Substitutions in an antibody Fv against a cyanobacterial CoA-binding domain-containing protein

The target was a CoA-binding domain-containing protein from Cyanobacteriota, possibly a single domain of it.

Target sequence: MSENLPNDPRKSPAEAFTISSKPANRMILIGASEWVRGTIHRLHCLGIAEVGLWSQVIPTRNPGEVISILTRSRIK

Starting Fv, with each chain numbered sequentially: VH: EVQLVESGGGLVQPKGSLKLSCAASGFTFSSYLMNWVRQAPGKGLEWVARINFKAIFYATYYADSVKDRFTISRDDSQSMLYLQMNNLKTEDTAMYYCVRGNLLKVGYLMVAVLDYWGQGTLVTVSA VL: DIQMTQSTSSLSASLGDRVTISCRASQDIRELLNWYQQKPDGTVKVLIYYADNLYSGVPSRFSGSGSGTDYSLTISNLEQEDIATYFCQQYYSNRWTFGGGTKLEIK

Modelled complex:
């Protein structure tokens, strides 16, 4: 289990995203569209994270900013 | 001039072992992904294995058909690529090509391509 | 593994013709696809990368197109040197796969 976020229902802002019955690791990319999409392809070509594992790239509330999330289960 | 020269092919009995070598020259070997691709007689191309470079810990990837029997490795100081083949089967009979994997840029995207191929070395597995 | 299907295994055409070679992936591969040429003597060259980008030194009569699961290689103004077998290849997964090949002959 990641050591940074306890599973406490009363949350800090960081904990608001992560109450789950399944253990998971996440990678989150936030930034300009070209940077996010380019980073996904770099990680793919280097074999670090396959391109198909990332969520659809979608806008955030900040103009010109997008987000994508990769979630990996820690269960065998 | 980019050159990839395979060696070590030959005739081997089933369940035997063989080690292929590839001598690379004309480019900075340590900066490229390296691959083995094979072609059975009269058949198409089959990717066999890939090894990355040092910055990502020489991570390796294998086709299902050879996983746990073949081991890809490289020696950057000698510009050599290797394929250790164990527990060989008649289905492993093929021409084995040493192939450079290049990372190119298309706009802001990184893409991967198999851009230089050796002449191949023939491996025949028969009783 | 992602299966790449080239439904035409052999194709005959005349000099000067335009030919199209098809390749279908078993799932969406997001244009992470390359095309290769294998000459009769066994030598292999890359023609097209990332679906539609012409590799350096490749004649402009070669072009690629497609998206999703369906991809094509087009050769315009067919020449004698184009006698070869053509393979598509995906790198969408870490286990790269080739199509079965399309052999092109000049009649």
């Amino acid at each position: 289990m990641s050591e940074n976020l306890p599973n406490d229902p009363r949350k800090s802002p960081a904990e608001a995203f992560t109450i789950s019955s399944k253990p998971a690791n996440r990678m989150i990319l936030i930034g300009a569209s070209e940077w996010v999409r380019g980073t996904i392809h770099r990680l793919h070509c280097l074999g670090i994270a396959e391109v198909g594992l990332w969520s659809q790239v979608i806008p955030t509330r900040n103009p010109g900013e997008v987000i994508s999330i990769l979630t990996r289960s820690r269960i065998k | 001039e980019v050159q990839l020269v395979e060696s070590g092919g030959g005739l081997v009995q089933p369940k035997g072992s063989l080690k292929l070598s590839c001598a690379a020259s004309g480019f900075t070997f340590s900066s490229y992904l390296m691959n083995w691709v094979r072609q059975a007689p009269g058949k198409g191309l089959e990717w066999v294995a890939r090894i990355n470079f040092k910055a990502i810990f020489y991570a390796t990837y294998y086709a299902d058909s050879v996983k746990d029997r073949f081991t890809i490795s490289r020696d950057d100081s000698q510009s050599m690529l290797y394929l250790q083949m164990n527990n060989l089967k008649t289905e492993d009979t093929a021409m084995y090509y040493c192939v450079r994997g290049n990372l190119l840029k298309v706009g802001y995207l990184m893409v991967a391509v198999l851009d230089y191929w050796g002449q191949g070395t023939l491996v025949t597995v028969s009783a | 593994d992602i299966q790449m299907t080239q439904s035409t295994s052999s194709l005959s055409a005349s000099l000067g013709d335009r030919v199209t070679i098809s390749c279908r992936a078993s799932q969406d591969i997001r244009e992470l696809l390359n095309w290769y040429q294998q000459k009769p003597d066994g030598t292999v060259k890359v023609l097209i990368y990332y679906a539609d980008n012409l590799y350096s030194g490749v004649p402009s009569r070669f072009s690629g197109s497609g998206s999703g699961t369906d991809y094509s290689l087009t050769i315009s103004n067919l020449e004698q040197e184009d006698i070869a077998t053509y393979f598509c290849q995906q790198y969408y997964s870490n286990r790269w796969t080739f199509g079965g090949g399309t052999k092109l002959e000049i009649k």

All structures were predicted, and every effect on binding was judged from a model's scoring of the interface rather than measured.

Step 1. Heavy-chain Tyr108 to Thr in CDR-H3, together with light-chain Leu32 to Asn in CDR-L1, was far inferior by the score to the starting design, which served as the reference. Tyr108 had lain against target Glu34 and Arg37, and Leu32 against target His44. With small polar residues in both places, the Fv could not be positioned reliably. Lost packing against the target's helical surface was a plausible cause, though neither substitution was tested alone.

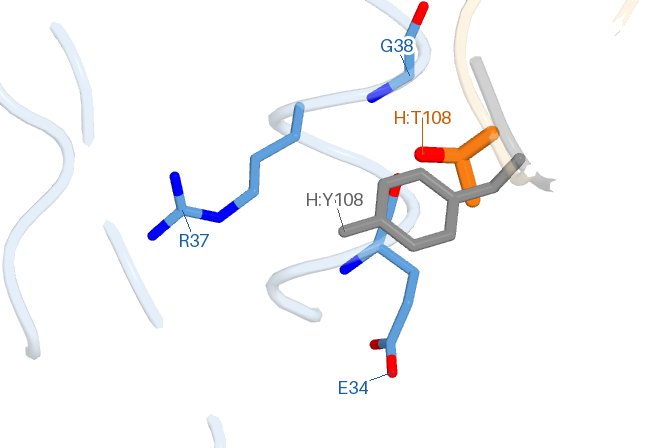
Heavy-chain Tyr108 to Thr, overlaid on the reference pose, with the old side chain in gray, the new one in orange and target Glu34, Arg37 and Gly38 in blue. Throughout, dashed lines are the polar contacts of just the one model drawn; some don't hold up in repeat predictions, and the text doesn't count them.

Step 2. Changing heavy-chain Asn52 to Tyr in CDR-H2 and heavy-chain Tyr108 to Glu was predicted to be harmful. Asn52 had hydrogen-bonded to the backbone of target Leu46; the tyrosine bonded to the backbone of target Cys45 instead and rested against both residues. Glu108 lost target Arg37 and stayed beside target Glu34. Bringing two acidic side chains together may have been costly, as may moving the hydrogen bond.

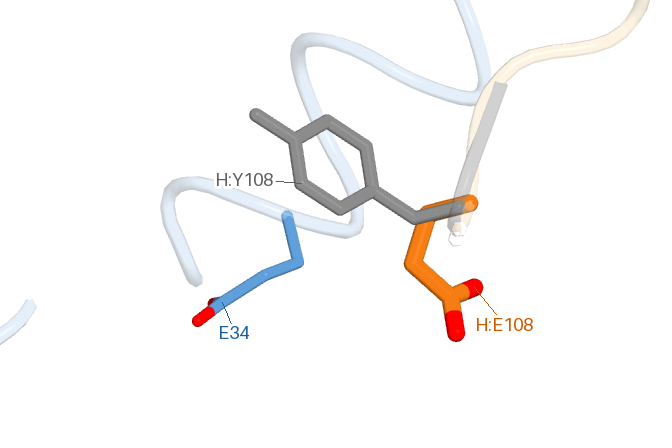
Heavy-chain Tyr108 to Glu, shown with target Glu34.

Step 3. Heavy-chain Leu33 to Phe in CDR-H1, paired with heavy-chain Tyr108 to Arg, left computed binding about level, and the reference was kept. Arg108 formed a salt bridge with target Glu34, while Phe33 lost the leucine's faint contact with target Cys45. Heavy-chain Arg50, Leu103 and Ala112 engaged that cysteine, but heavy-chain Phe53 left target Leu46 and light-chain Tyr92 lost its hydrogen bond to target His44. The gains and losses seemed to cancel.

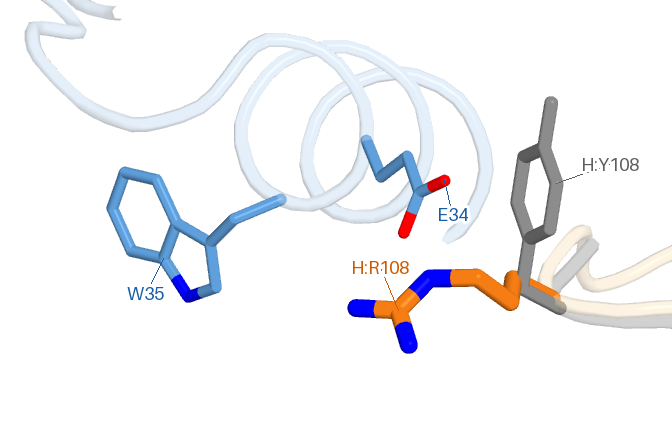
Heavy-chain Tyr108 to Arg, shown with target Glu34 and Trp35.

Step 4. Heavy-chain Leu103 to Ile, in CDR-H3, was inferior by the score. The leucine had only grazed target Cys45 and Leu46. Isoleucine, which branches closer to the backbone, settled against Cys45, while heavy-chain Met110 lost its contact with the same residue. One contact had apparently been bought at the expense of another.

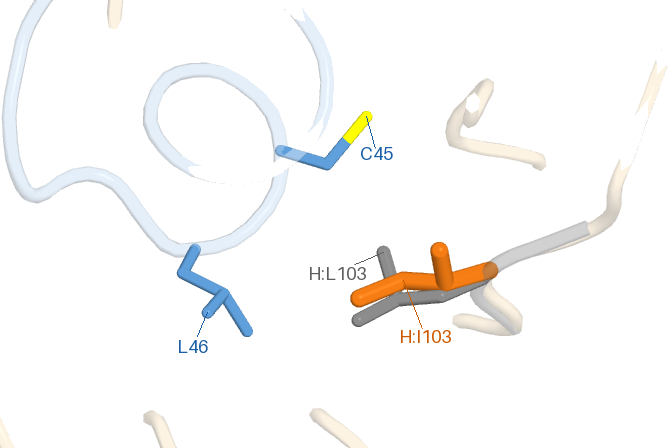
Heavy-chain Leu103 to Ile, beside target Cys45 and Leu46.

Step 5. With heavy-chain Ile56 to Tyr in CDR-H2 and light-chain Tyr92 to Thr in CDR-L3, computed binding went down sharply. Ile56 had spanned target Leu46 and Ile48, whereas the tyrosine met only Leu46. Thr92 kept the hydrogen bond from its backbone to target His44 but no longer reached target Val51. New contacts from light-chain Leu32 to Val51 and light-chain Tyr50 to target His41 evidently did not compensate.

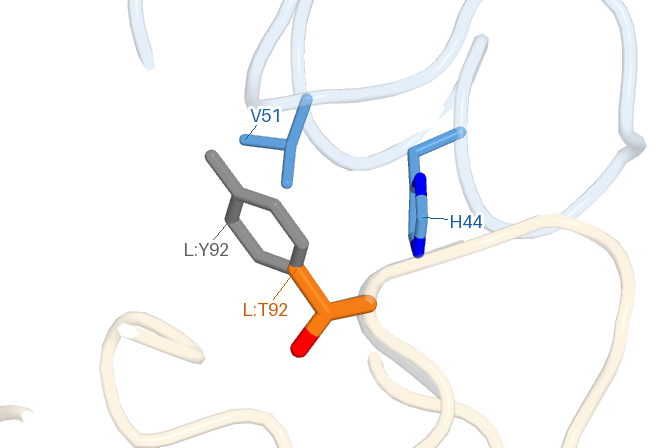
Light-chain Tyr92 to Thr, shown with target His44 and Val51.

Step 6. Heavy-chain Ala112 to Lys, in CDR-H3, was predicted to destabilize the complex severely. The alanine had sat just within reach of target Cys45, and the variant gave no trustworthy binding geometry. A long, charged side chain probably could not be accommodated there, which suggested that a residue making little contact can still matter by being small.

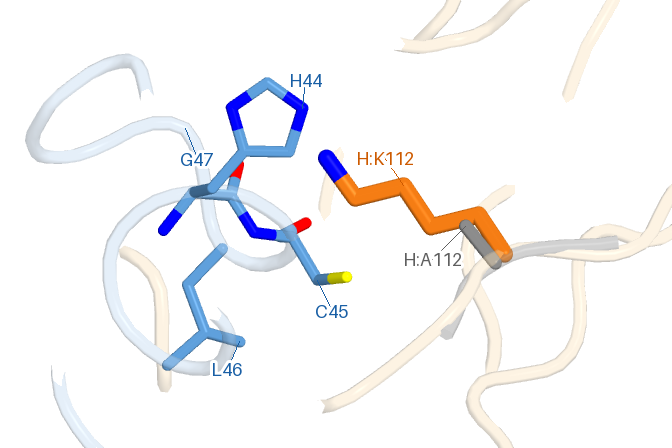
Heavy-chain Ala112 to Lys, overlaid on the reference pose with target His44, Cys45, Leu46 and Gly47.

Step 7. The combination of heavy-chain Tyr108 to Glu and light-chain Tyr92 to Asp was far inferior by the score. The first tyrosine had covered target Glu34 and Arg37 and the second target Val51; the variant's placement was too uncertain to assign contacts. Each substitution exchanged an aromatic ring for a negative charge in the vicinity of an acidic target residue, Glu34 or Glu50, so repulsion may have added to lost packing.

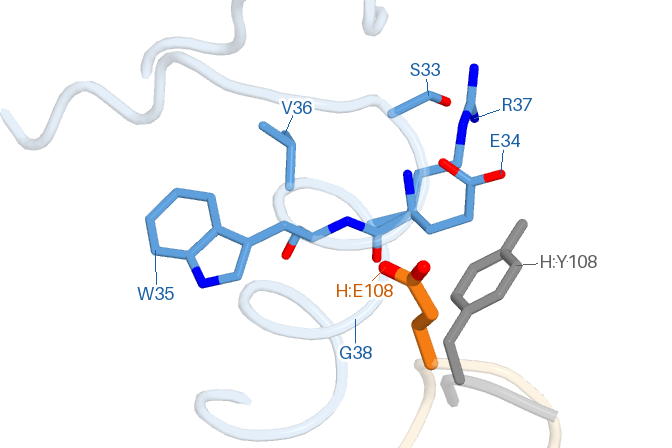
Heavy-chain Tyr108 to Glu, overlaid on the reference pose with target Ser33 through Gly38.

Step 8. Heavy-chain Lys105 to Arg in CDR-H3 and light-chain Asn94 to Thr in CDR-L3 were together predicted to be harmless, but offered no clear gain and were not retained. Lys105 had made no consistent contact, while the arginine approached the similarly positive target Arg42. Thr94 still touched target Glu50 but lacked the backbone hydrogen bond that Asn94 had made to it. Both changes looked unfavorable, so the contacts did not explain the neutral result.

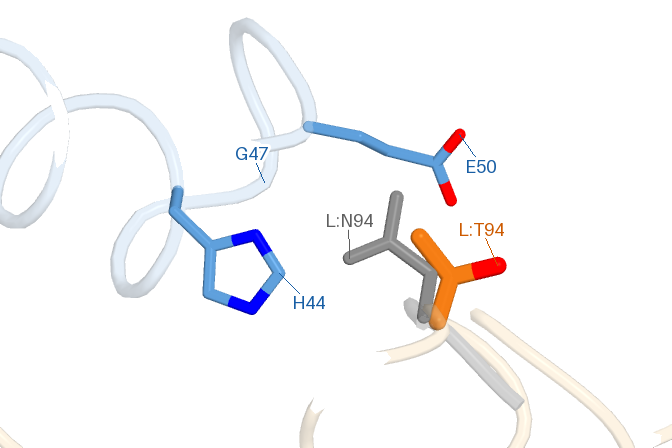
Light-chain Asn94 to Thr, shown with target His44, Gly47 and Glu50.

Step 9. Heavy-chain Ile56 to Leu sent computed binding steeply down. Isoleucine had fitted against target Leu46 and Ile48, and with leucine the model settled on no dependable arrangement. Since the two side chains match in size and are similarly hydrophobic, the position of the branch probably mattered, either for fit or for the shape of CDR-H2.

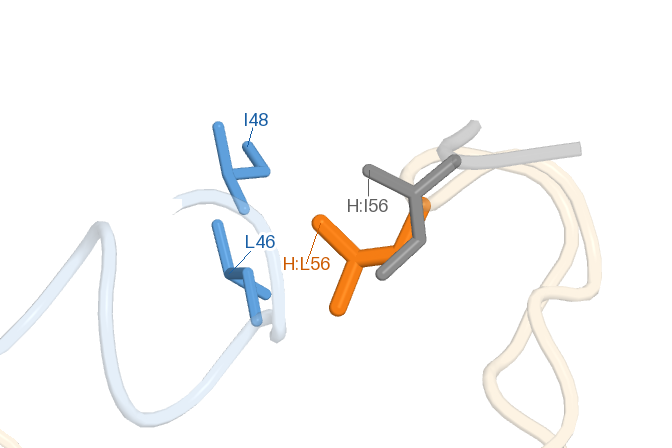
Heavy-chain Ile56 to Leu, overlaid on the reference pose with target Leu46 and Ile48.

Step 10. Heavy-chain Leu109 to Trp in CDR-H3, with light-chain Ser93 to His in CDR-L3, was predicted to be very harmful. Leu109 had nestled against target Arg37 and His41, one helical turn apart, and Ser93 had brushed target His44 and Glu50. The new contacts could not be read with confidence. Both replacements were bulkier, making crowding at either site a reasonable guess.

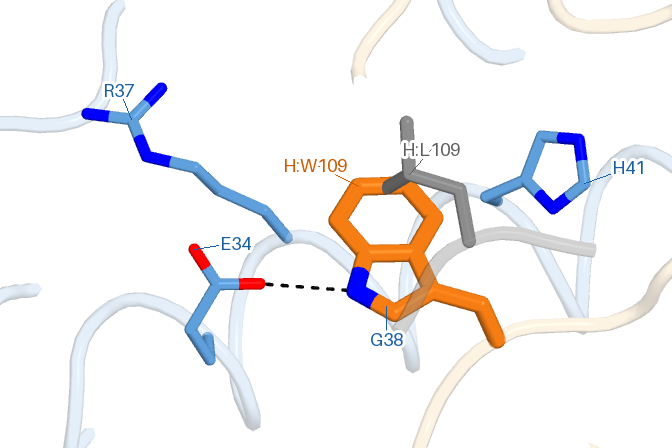
Heavy-chain Leu109 to Trp, shown with target Glu34, Arg37, Gly38 and His41.

Step 11. The adjacent light-chain substitutions Tyr92 to Val and Ser93 to Gln were predicted to destabilize the complex greatly. Tyr92 had supplied a backbone hydrogen bond to target His44 and packing against target Val51, while Ser93 had been peripheral. No reliable complex emerged. Valine may have been too short to replace the ring, or the pair may have reshaped the loop.

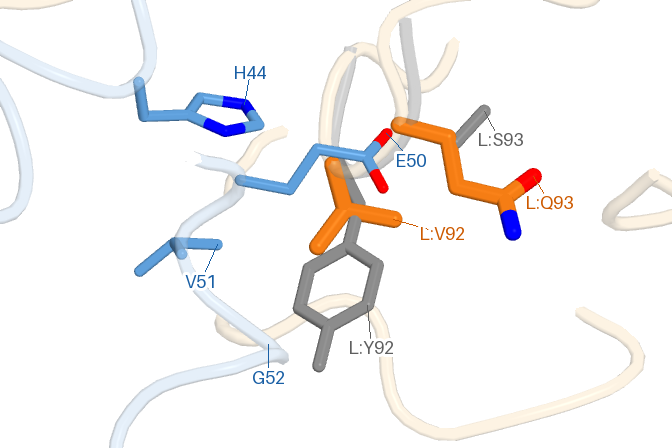
Light-chain Tyr92 to Val and Ser93 to Gln, overlaid on the reference pose with target His44, Glu50, Val51 and Gly52.

Step 12. When light-chain Tyr91 to Asn was combined with light-chain Ser93 to Met, both in CDR-L3, computed binding fell a long way. Tyr91 had held target His44 through both packing and a backbone hydrogen bond, and the variant's binding mode remained unresolved. Removing the ring from beside the histidine was a likely cost, but it could not be separated from enlarging Ser93.

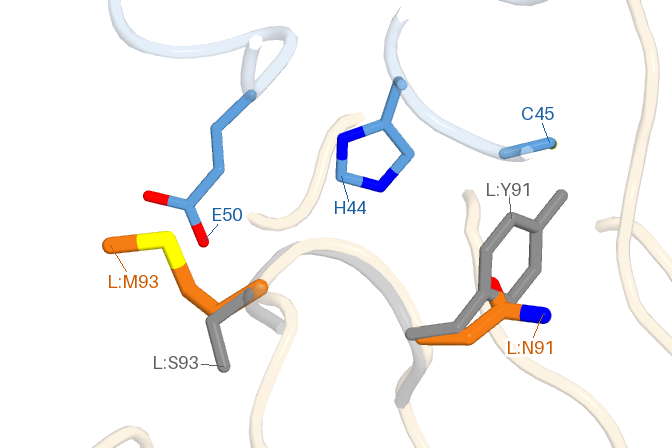
Light-chain Tyr91 to Asn and Ser93 to Met, overlaid on the reference pose with target His44, Cys45 and Glu50.

Step 13. Heavy-chain Leu109 to Asp and heavy-chain Met110 to Tyr, neighbors in CDR-H3, gave a design much inferior by the score. The original pair had formed a nonpolar patch, Leu109 against target Arg37 and His41 and Met110 against target Arg42 and Cys45. The variant had no credible placement. An aspartate might seem suited to this basic stretch, but any attraction was apparently outweighed by the lost leucine, the added ring or both.

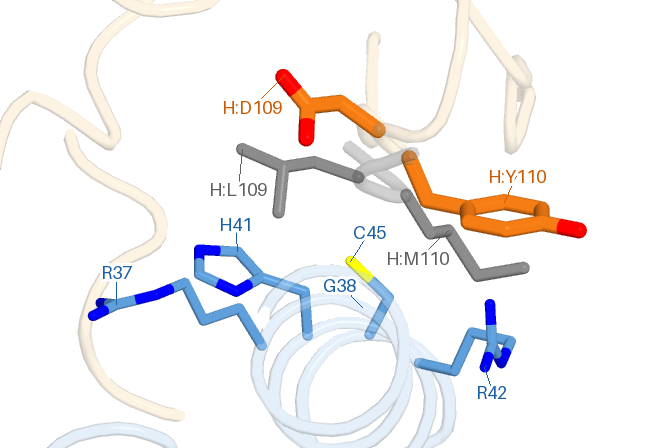
Heavy-chain Leu109 to Asp and Met110 to Tyr, overlaid on the reference pose with target Arg37, Gly38, His41, Arg42 and Cys45.

Step 14. Heavy-chain Ile56 to Thr with light-chain Ser93 to Asn was predicted to be harmful. Thr56 kept target Leu46 but lost target Ile48, and Asn93 only skimmed target His44 and Glu50, as the serine had. The visible change pointed to position 56, where threonine preserved isoleucine's branching but offered less nonpolar surface, although the asparagine could have contributed.

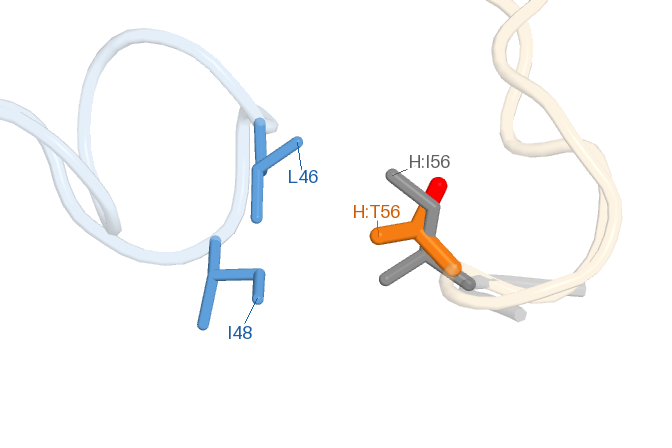
Heavy-chain Ile56 to Thr, shown with target Leu46 and Ile48.

Step 15. On its own, heavy-chain Leu109 to Val was predicted to be strongly destabilizing. Leucine had contacted target Arg37 and His41, whereas the valine variant could not be placed with any certainty. Hydrophobicity alone seemed insufficient here, and the shorter side chain probably lacked the reach or shape to meet the helix.

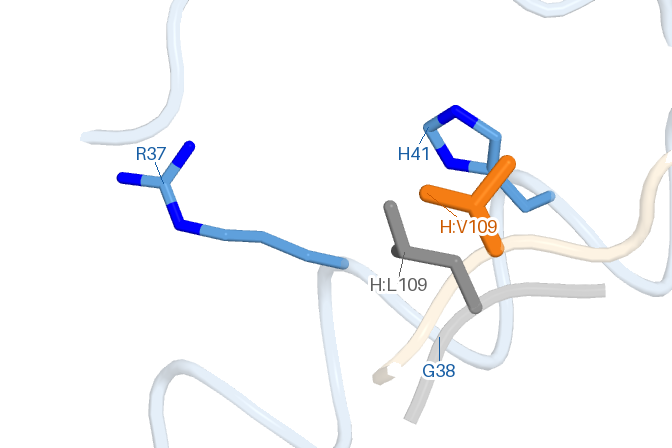
Heavy-chain Leu109 to Val, overlaid on the reference pose with target Arg37, Gly38 and His41.

Step 16. Heavy-chain Phe53 to Leu in CDR-H2 and light-chain Leu32 to Val together lowered computed binding by a wide margin. Position 53 lost its hold on target Leu46, as did heavy-chain Ile56. Where Leu32 had pressed against target His44, valine made only glancing contact with target His41, His44 and Val51. Light-chain Tyr92 picked up target Gly52, but the two smaller side chains appeared to loosen the grip of both chains.

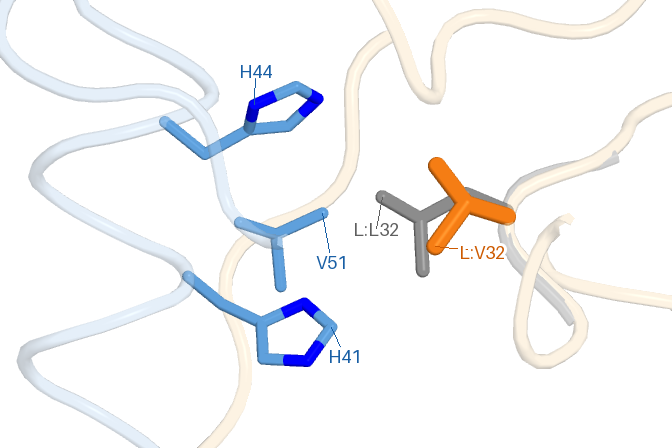
Light-chain Leu32 to Val, shown with target His41, His44 and Val51.

Step 17. Heavy-chain Leu33 to Gln with heavy-chain Leu103 to Ile was superior by the score, and this design became the reference. Gln33 turned a marginal contact with target Cys45 into a hydrogen bond to its backbone. Ile103 again leaned on Cys45 while heavy-chain Met110 lost that contact. Because the isoleucine alone had been inferior in step 4, the glutamine made the difference, plausibly through its hydrogen bond. Whether it would have helped without Ile103 was not tested.

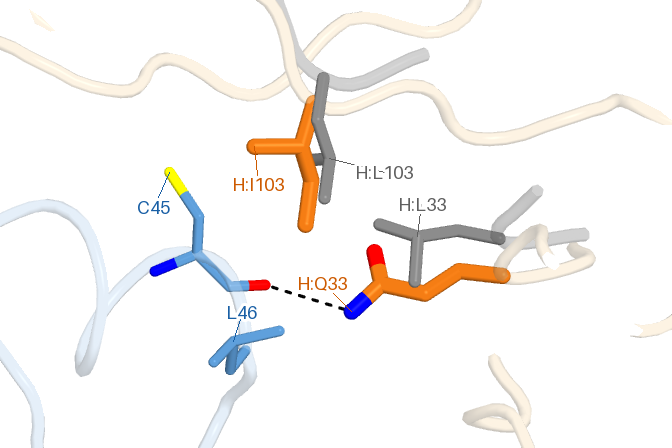
Heavy-chain Leu33 to Gln and Leu103 to Ile, beside target Cys45 and Leu46.

Step 18. Heavy-chain Met110 to Pro, made on the new reference, was predicted to be helpful and was kept. Methionine had by then contacted only target Arg42, whereas proline sat against target Gly38, His41 and Arg42. Its compact ring may have suited the space left by the glycine, or stiffened CDR-H3. Heavy-chain Ile103 also gained target Leu46. The improvement came even though heavy-chain Lys105 moved near the like charge of Arg42, heavy-chain Ile56 lost target Ile48, and heavy-chain Tyr108 and Leu109 both lost target Arg37.

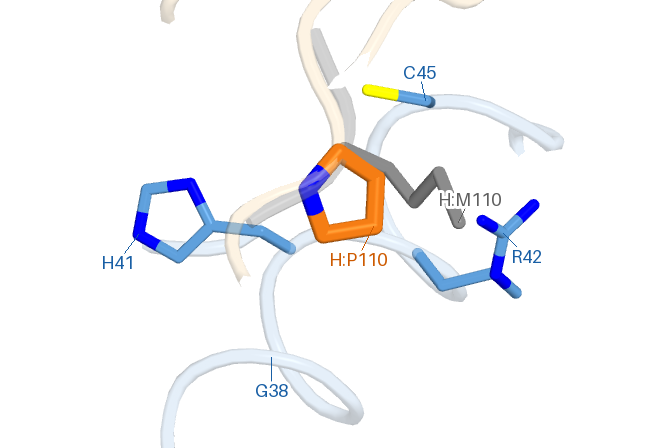
Heavy-chain Met110 to Pro, shown with target Gly38, His41, Arg42 and Cys45.

The best design overall carried heavy-chain Leu33 to Gln, Leu103 to Ile and Met110 to Pro, with the light chain unchanged. It was superior to the start by the score, and its interface was predicted with moderate confidence.

Final Fv: VH: EVQLVESGGGLVQPKGSLKLSCAASGFTFSSYQMNWVRQAPGKGLEWVARINFKAIFYATYYADSVKDRFTISRDDSQSMLYLQMNNLKTEDTAMYYCVRGNILKVGYLPVAVLDYWGQGTLVTVSA VL: DIQMTQSTSSLSASLGDRVTISCRASQDIRELLNWYQQKPDGTVKVLIYYADNLYSGVPSRFSGSGSGTDYSLTISNLEQEDIATYFCQQYYSNRWTFGGGTKLEIK

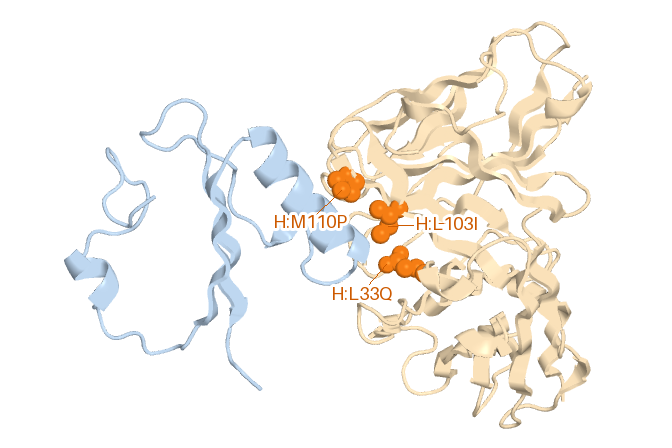
The whole final complex, with the target in pale blue, the Fv in pale orange and the side chains that differ from the start as orange spheres.

The predictions favored a binder that hydrogen-bonded to the target backbone from Cys45 to Gly47, here through heavy-chain Gln33, Asn52 and the framework residue Tyr61. Nonpolar side chains surrounded those bonds: heavy-chain Phe53, Ile56 and Ile103 against target Leu46, and Ile103 and the small Ala112 against target Cys45. Along the helix, the favored heavy-chain residues were a compact proline at 110 over target Gly38, His41 and Arg42, a leucine at 109 against His41, and a large side chain at 108 beside target Glu34, where tyrosine was retained and arginine was tolerated in one pairing. On the light chain, aromatic Tyr91 and Tyr92 covered target His44 and Val51, with backbone hydrogen bonds from Tyr91 to His44 and from Asn94 to target Glu50.

The predictions argued most directly against lysine at heavy-chain 112 and against even the conservative changes of heavy-chain Ile56 to Leu and Leu109 to Val. Less certainly, because the substitutions came in pairs, they disfavored an acidic residue facing target Glu34, removing either CDR-L3 tyrosine, and shrinking heavy-chain Phe53 or light-chain Leu32.